# Design review: a minibinder for a Halorussus bifunctional nuclease family protein

The surface covered by the binder had three parts: a pair of strands with the turn between them, a helix bearing both nonpolar and charged side chains, and a loop near the C-terminus. It belonged to a bifunctional nuclease family protein from Halorussus, and the sequence used may be one domain of that protein.

Target sequence: MNAEIDAVRVAMTDDGPVPVVVLAPDDADEEVLPIFIGFEEAVSIARGMEAEDIGRPLTHDLTLDLVEELGGRVTRVVVSSLEDNTYIADLHIDTPRGDTVVDARPSDSLALAARTNAPIEIETDVFESGRRDREEFDQLQDIREVAELGP

Starting binder, 76 residues: SFFRYLSEDQRERFREHLAELFRAPSSESAREASSSLSELLEEIEREGPGDPEAREEVEAAREFLEFLFELAERRQ

Folding the sequences together gives this model.
Amino acid sequence: MNAEIDAVRVAMTDDGPVPVVVLAPDDADEEVLPIFIGFEEAVSIARGMEAEDIGRPLTHDLTLDLVEELGGRVTRVVVSSLEDNTYIADLHIDTPRGDTVVDARPSDSLALAARTNAPIEIETDVFESGRRDREEFDQLQDIREVAELGP
Amino acid sequence: SFFRYLSEDQRERFREHLAELFRAPSSESAREASSSLSELLEEIEREGPGDPEAREEVEAAREFLEFLFELAERRQ
């Protein structure tokens, strides 16, 4: 199923802030796939969603530079399986020598998708296993809304 | 997780200052919250176990806060 990065949010738990990337299927309004991630991953995904450079280049910026210098292009990301409570993504890359697929963490793949606007997909059985009600996450602080202080 | 290296007081202070940063009504208030968070991270590093895993998690939290500060400044 096709999806988009809805937001990178922070759950303010008793143990502290825990970032979560929220994937929203294009055809479902009430359900999302939440993927809990670390601070580093949250920064990289959120930075990729911003149009302008923020701070120094991250590993994902270098990764894309290398792919592109070698003539490749990220074509899509698929959240393809859930194994032992760990999501796995397939990173699809077109290269001059043919198409390839790289197994990757969802966080790394989504960081690249955010930078390239590559399509994001979720396997239906993965979504069914991990889906949650959108309302559980809509109240959480979006990390990209940190400074709504006016013009 | 980063927070397993923190006392209950440090976790509560981190949460409060981070919420203040997100809700800051002015640039001055944002800088105050940012300064409080930076000081707290230094305290955590100083008082923490000092092993490589703990240091990596503190650095990740620092980079996260730096990203938030930069984003806040750009949206002024």

All structures and binding outcomes here were predicted, and none was measured. The binder met the target with its N-terminal loop and its first and third helices. Each mutant was made from, and compared with, the best design so far, called the baseline.

## 1. Positions 25 and 67

The first mutant changed P to E at position 25 and F to Q at position 67. In a binder loop, P25 had grazed target L149, while F67, in helix 3, had rested on target V43, A46, R47 and I54. The pair was expected to weaken the complex and was dropped. No reliable pose emerged, so lost aromatic packing was only a possible explanation.

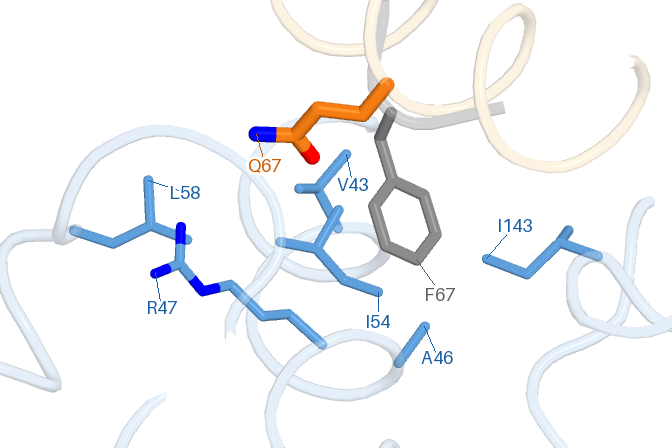
F to Q at position 67, overlaid on the baseline pose near target V43, A46 and R47, with the old side chain gray, the new one orange and target residues blue. Only one of the repeated predictions is pictured each time, with dashes for its possible hydrogen bonds; the text counts only contacts that most of the models share.

## 2. Position 67

F to Y at position 67 added a hydroxyl to the ring that lay against target V43, A46, R47 and I54. For predicted binding, this was roughly neutral, and the baseline stood. Tyrosine seemed tolerated, although its placement was uncertain.

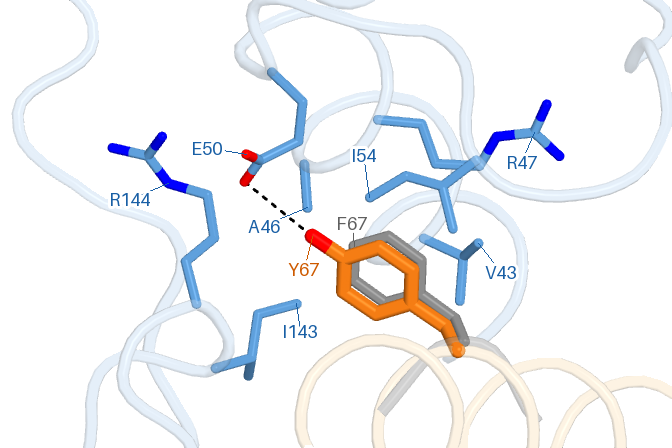
F to Y at position 67, with target V43, A46, R47 and I54.

## 3. Positions 14 and 75

This mutant combined F to K at position 14 with R to K at position 75. F14, in helix 1, had touched target P17, and R75, in helix 3, had hydrogen-bonded to the backbone of target R144. With both applied, modelled binding went down, and neither was kept. The pose was too uncertain to show why.

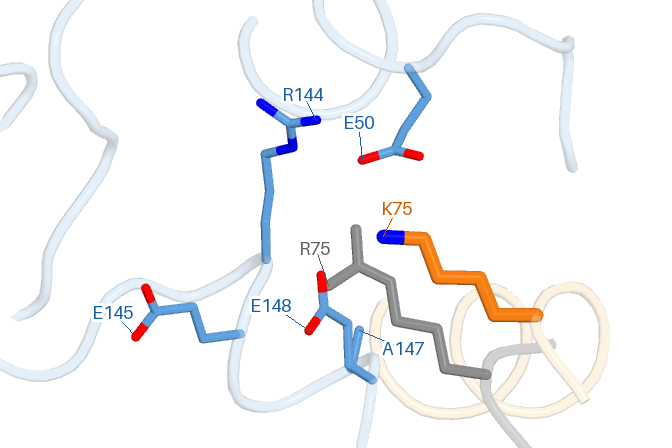
R to K at position 75, with target R144, E145 and E148.

## 4. Positions 3 and 60

F to Y at position 3 came with A to G at position 60. F3, in the N-terminal loop, had contacted target D15, G16, P17 and F39, and A60, in helix 3, had touched target E40. The pair was expected to strengthen the complex greatly and became the baseline.

Y3 left F39 but stayed on the target's turn, hydrogen-bonding to the P17 backbone, while G60 made only light contact. Binder F14 gained target F39 and binder F22 gained target V10, though some other contacts lapsed. The new hydroxyl plausibly anchored the loop, but the two mutations were not tested separately.

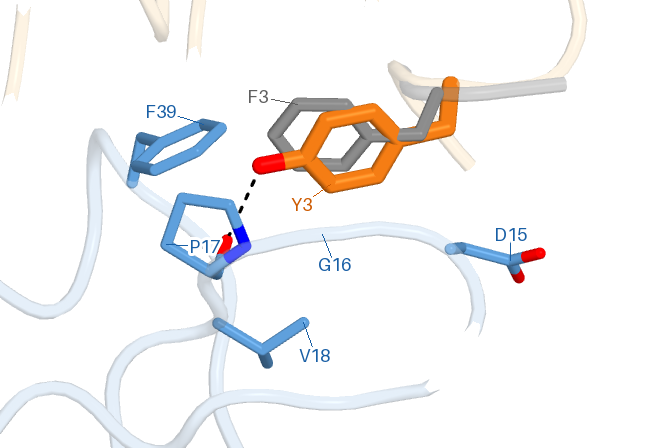
F to Y at position 3, with target D15, G16, P17 and F39.

## 5. Position 63

E to L at position 63 replaced a helix 3 carboxylate that sat close to target E40. For predicted binding, the mutation was beneficial, and it was carried forward. L63 lay against E40, probably exchanging repulsion between like charges for nonpolar contact.

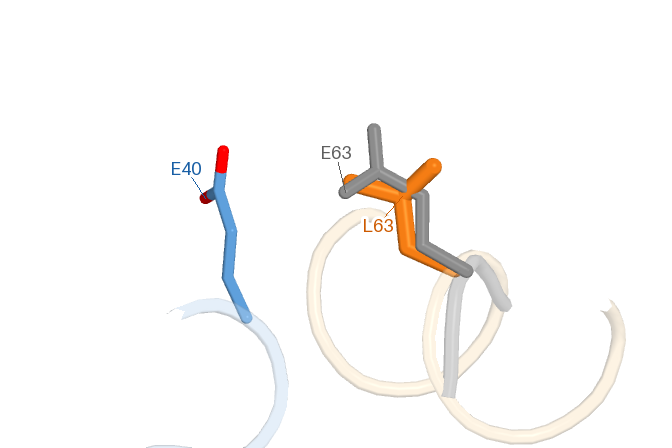
E to L at position 63, with target E40.

## 6. Positions 14 and 18

Helix 1 received F to Y at position 14 and L to P at position 18. Both old residues had touched target P17, and F14 had also touched target F39. Computed binding went down sharply, so the baseline stayed.

Y14 kept only P17, P18 just brushed target M12, and binder Y3 lost its hydrogen bond. Proline lacks the backbone NH that a helix needs and may have distorted this one, though the tyrosine could also have contributed.

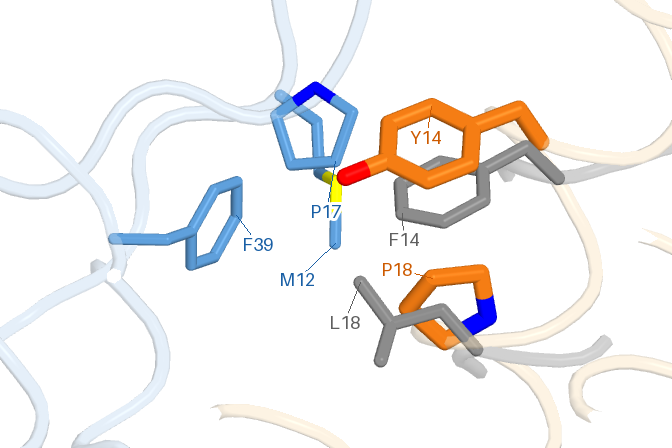
F to Y at position 14 and L to P at position 18, with target M12, P17 and F39.

## 7. Positions 19, 67 and 73

This mutant carried A to M at position 19, F to Y at position 67 and E to M at position 73. A19 in helix 1 and E73 in helix 3 had made no lasting contact, while F67 had covered target V43, A46, R47, I54 and I143. The set was expected to strengthen the complex, and all three entered the baseline.

M19 reached target M12, Y67 kept those contacts except I54, and M73 stayed off the interface. Binder R75 added a hydrogen bond to the target V146 backbone. Since Y67 alone had been neutral in an earlier baseline, the longer nonpolar reach of M19 was a plausible but unproven cause.

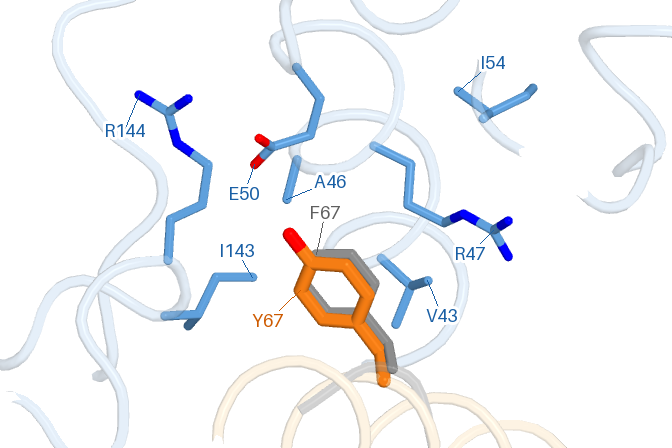
F to Y at position 67, with target V43, A46, R47 and I143.

## 8. Positions 14 and 22

F to M at position 14 was paired with F to R at position 22, both in helix 1. F14 had bridged target P17 and F39, and F22 had nestled among target V10, Q141, I143 and V146. For predicted binding, the pair was strongly detrimental and was discarded.

M14 made no lasting contact. R22 hydrogen-bonded to Q141 but lost V10, I143 and a backbone hydrogen bond with target A147. The new polar contact apparently could not make up for the missing rings.

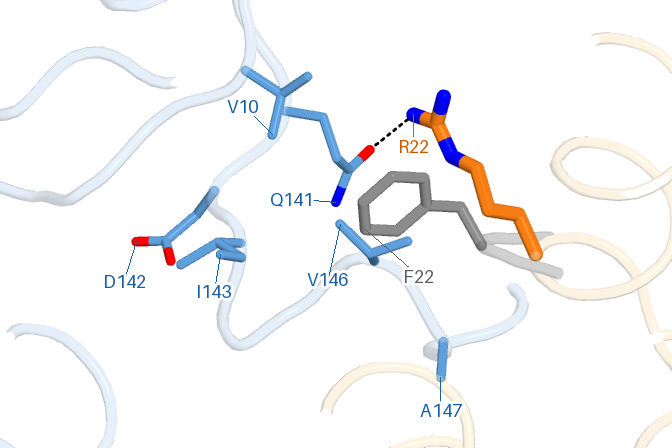
F to R at position 22, with target V10, Q141, I143 and V146.

## 9. Position 64

F to W at position 64 enlarged a helix 3 residue seated on target F39, V43 and I143. Modelled binding fell steeply, and F64 was retained. W64 kept those partners and reached target V10, but binder F22 lost V10 and binder F14 lost F39. The larger ring probably crowded its neighbours out of place.

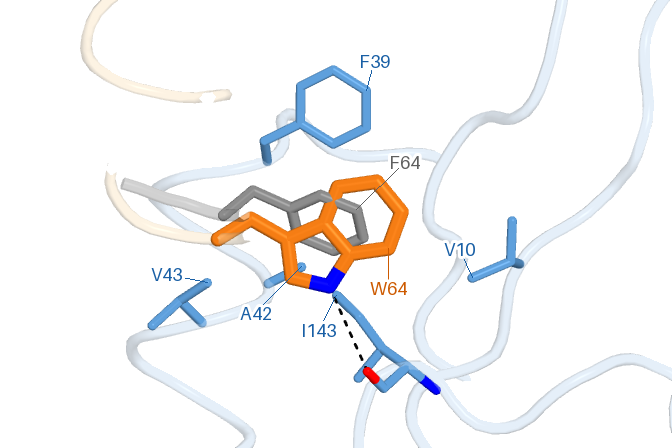
F to W at position 64, with target V10, F39, V43 and I143.

## 10. Positions 18 and 75

L to P at position 18 was combined with R to T at position 75. L18 had touched target P17. R75 had hydrogen-bonded to the target backbone at R144 and V146 and formed a salt bridge with E148. The pair was expected to weaken the complex greatly and was not kept.

Binder P18 still met P17, but the short, uncharged T75 only skimmed the target's tail. Lost polar contacts and helix strain could both have mattered.

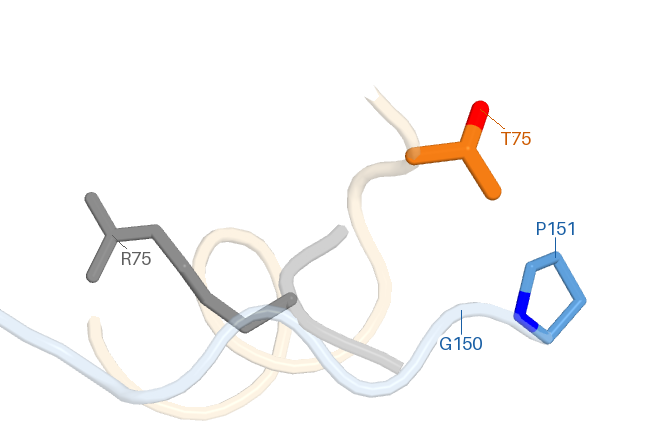
R to T at position 75, with the old binder overlaid on the new pose near target G150 and P151.

## 11. Positions 2, 61 and 76

The mutations were F to L at position 2, A to M at position 61 and Q to Y at position 76. F2 in the N-terminal loop and A61 in helix 3 had both touched target F39, while the terminal Q76 had no regular partner. For predicted binding, the set was detrimental, and the baseline held.

L2 kept F39, M61 scarcely met it, and Y76 found target L149. The salt bridge from binder R11 to target D15 disappeared, as did the bond from binder R75 to target R144. Methionine may have been too bulky beside F39, but its effect was not isolated.

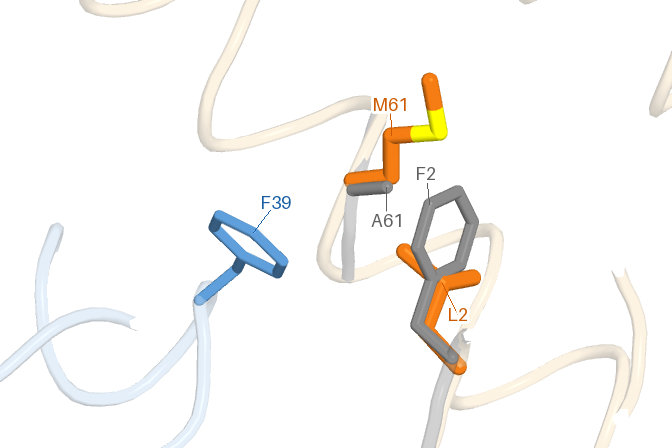
A to M at position 61 and F to L at position 2, with target F39.

## 12. Positions 2 and 63

F to N at position 2 accompanied L to D at position 63. F2 had leaned on target F39, and L63 on target E40 and V43. With both applied, computed binding dropped sharply, and the mutant was set aside. N2 lost contact, while D63 put negative charge back beside E40, consistent with the repulsion inferred in mutant 5. Either could have hurt.

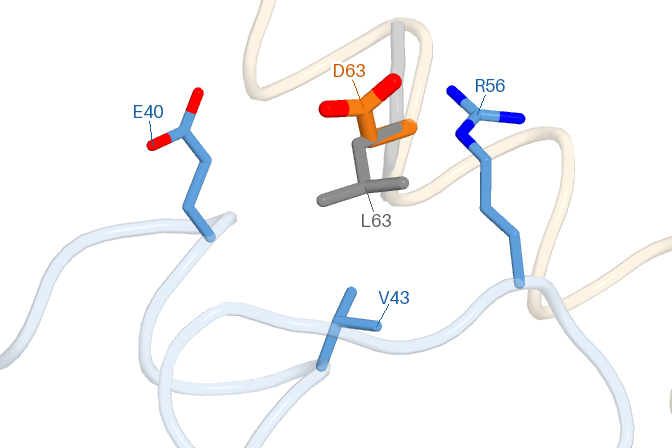
L to D at position 63, with target E40, V43 and R56.

## 13. Positions 3, 18 and 63

This mutant changed Y to E at position 3, L to N at position 18 and L to M at position 63. Y3 had held the target's D15 to P17 turn, L18 had touched P17, and L63 had met target E40 and V43. The set was expected to weaken the complex greatly and was rejected. No dependable pose was obtained, though an acid near target D15 might have been repelled.

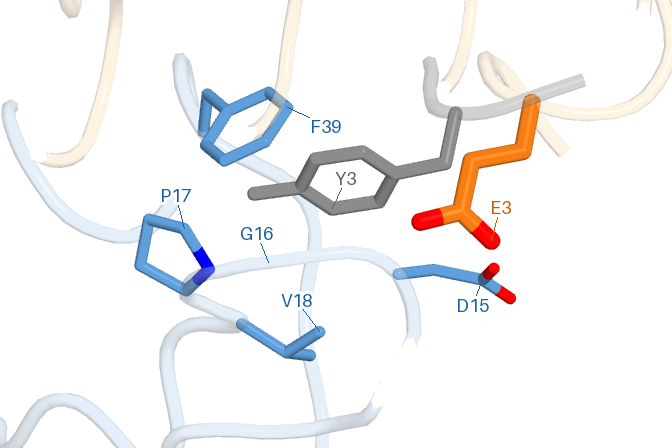
Y to E at position 3, with target D15, G16 and P17.

## 14. Position 3

Y to M at position 3 removed the ring that lay along the target's turn and the hydroxyl bonded to its P17 backbone. For predicted binding, this was strongly detrimental, so Y3 stayed. M3 touched target D15, G16, P17 and F39 but made no hydrogen bond, suggesting that flexible nonpolar contact could not replace a rigid, hydrogen-bonding ring.

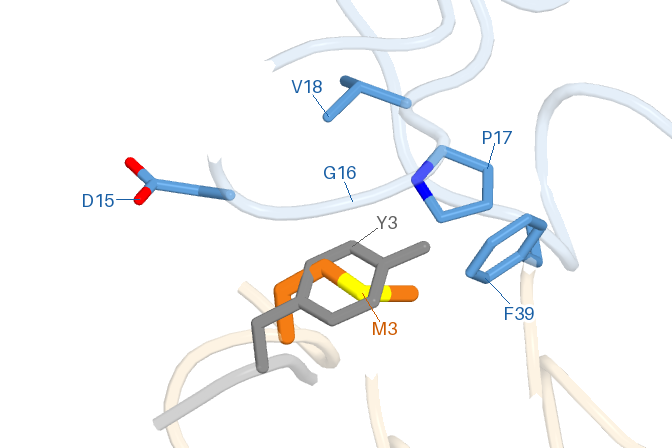
Y to M at position 3, with target D15, G16, P17 and F39.

## 15. Positions 3, 20 and 21

Y to L at position 3 came with E to V at position 20 and L to A at position 21. Y3 had gripped the target's turn. In helix 1, E20 had no regular partner and L21 had grazed target V146 and A147. Modelled binding went far down, leaving the baseline unchanged.

L3 kept target D15 and G16 but lost P17 entirely, and V20 and A21 offered little contact. Given mutant 14, losing tyrosine was the likeliest cause.

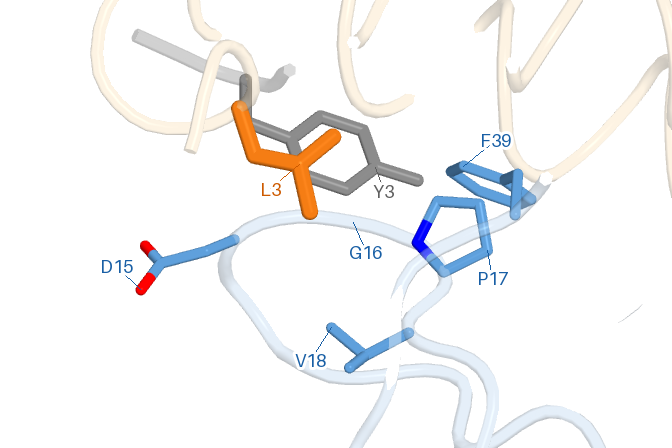
Y to L at position 3, with target D15, G16 and P17.

## 16. Position 22

F to Y at position 22 added a hydroxyl to the ring lying among target V10, Q141, I143 and V146. It was expected to weaken the complex and was not adopted. Y22 kept Q141, V146 and the backbone bond with target A147 but, like arginine earlier, lost V10 and I143. That nonpolar recess probably disfavored a polar tip.

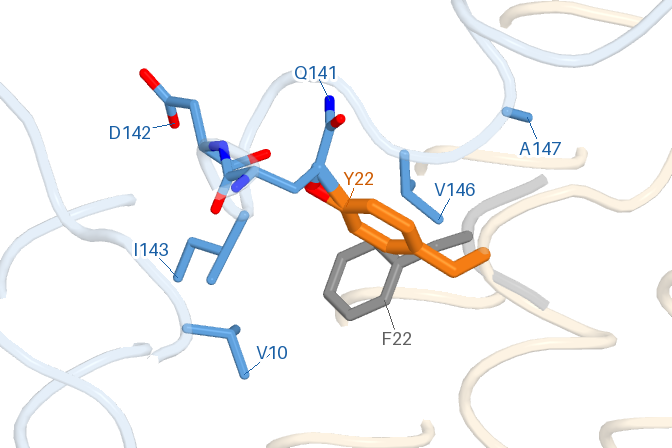
F to Y at position 22, with target V10, Q141, I143 and V146.

## The resulting design

The best design was mutant 7, predicted to bind far better than the start. It carried F to Y at positions 3 and 67, A to M at position 19, A to G at position 60, E to L at position 63 and E to M at position 73.

Final binder: SFYRYLSEDQRERFREHLMELFRAPSSESAREASSSLSELLEEIEREGPGDPEAREEVEGARLFLEYLFELAMRRQ

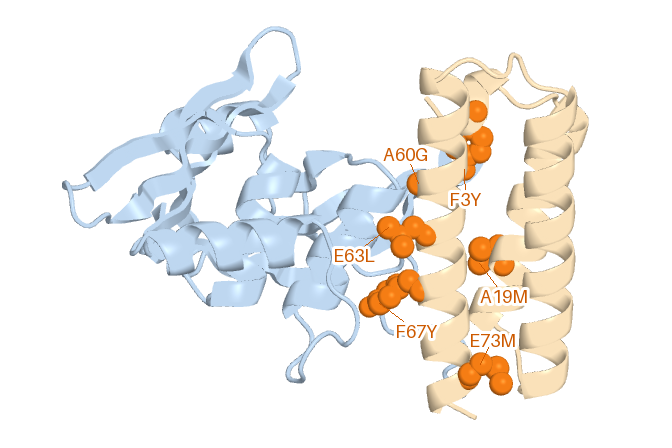
The whole final complex, with the target pale blue, the binder pale orange and side chains that differ from the start as orange spheres.

## What the target wanted

The predictions favored an aromatic interface with polar anchors at its edges. They preferred tyrosine at binder position 3, bonded to the target P17 backbone, and phenylalanine at positions 22 and 64, against the target's nonpolar V10, F39, V43 and I143 patch. Leucine suited position 63 beside target E40, and position 67 accepted phenylalanine or tyrosine.

Less directly, combined mutations supported phenylalanine at binder positions 2 and 14, leucine at 18, methionine at 19, alanine at 61, and arginine at 75 to reach the target's C-terminal loop.

The predictions argued against acids at position 63, nonaromatic residues at 3, polar tips at 22, a larger ring at 64 and, although it was never tested alone, proline at 18.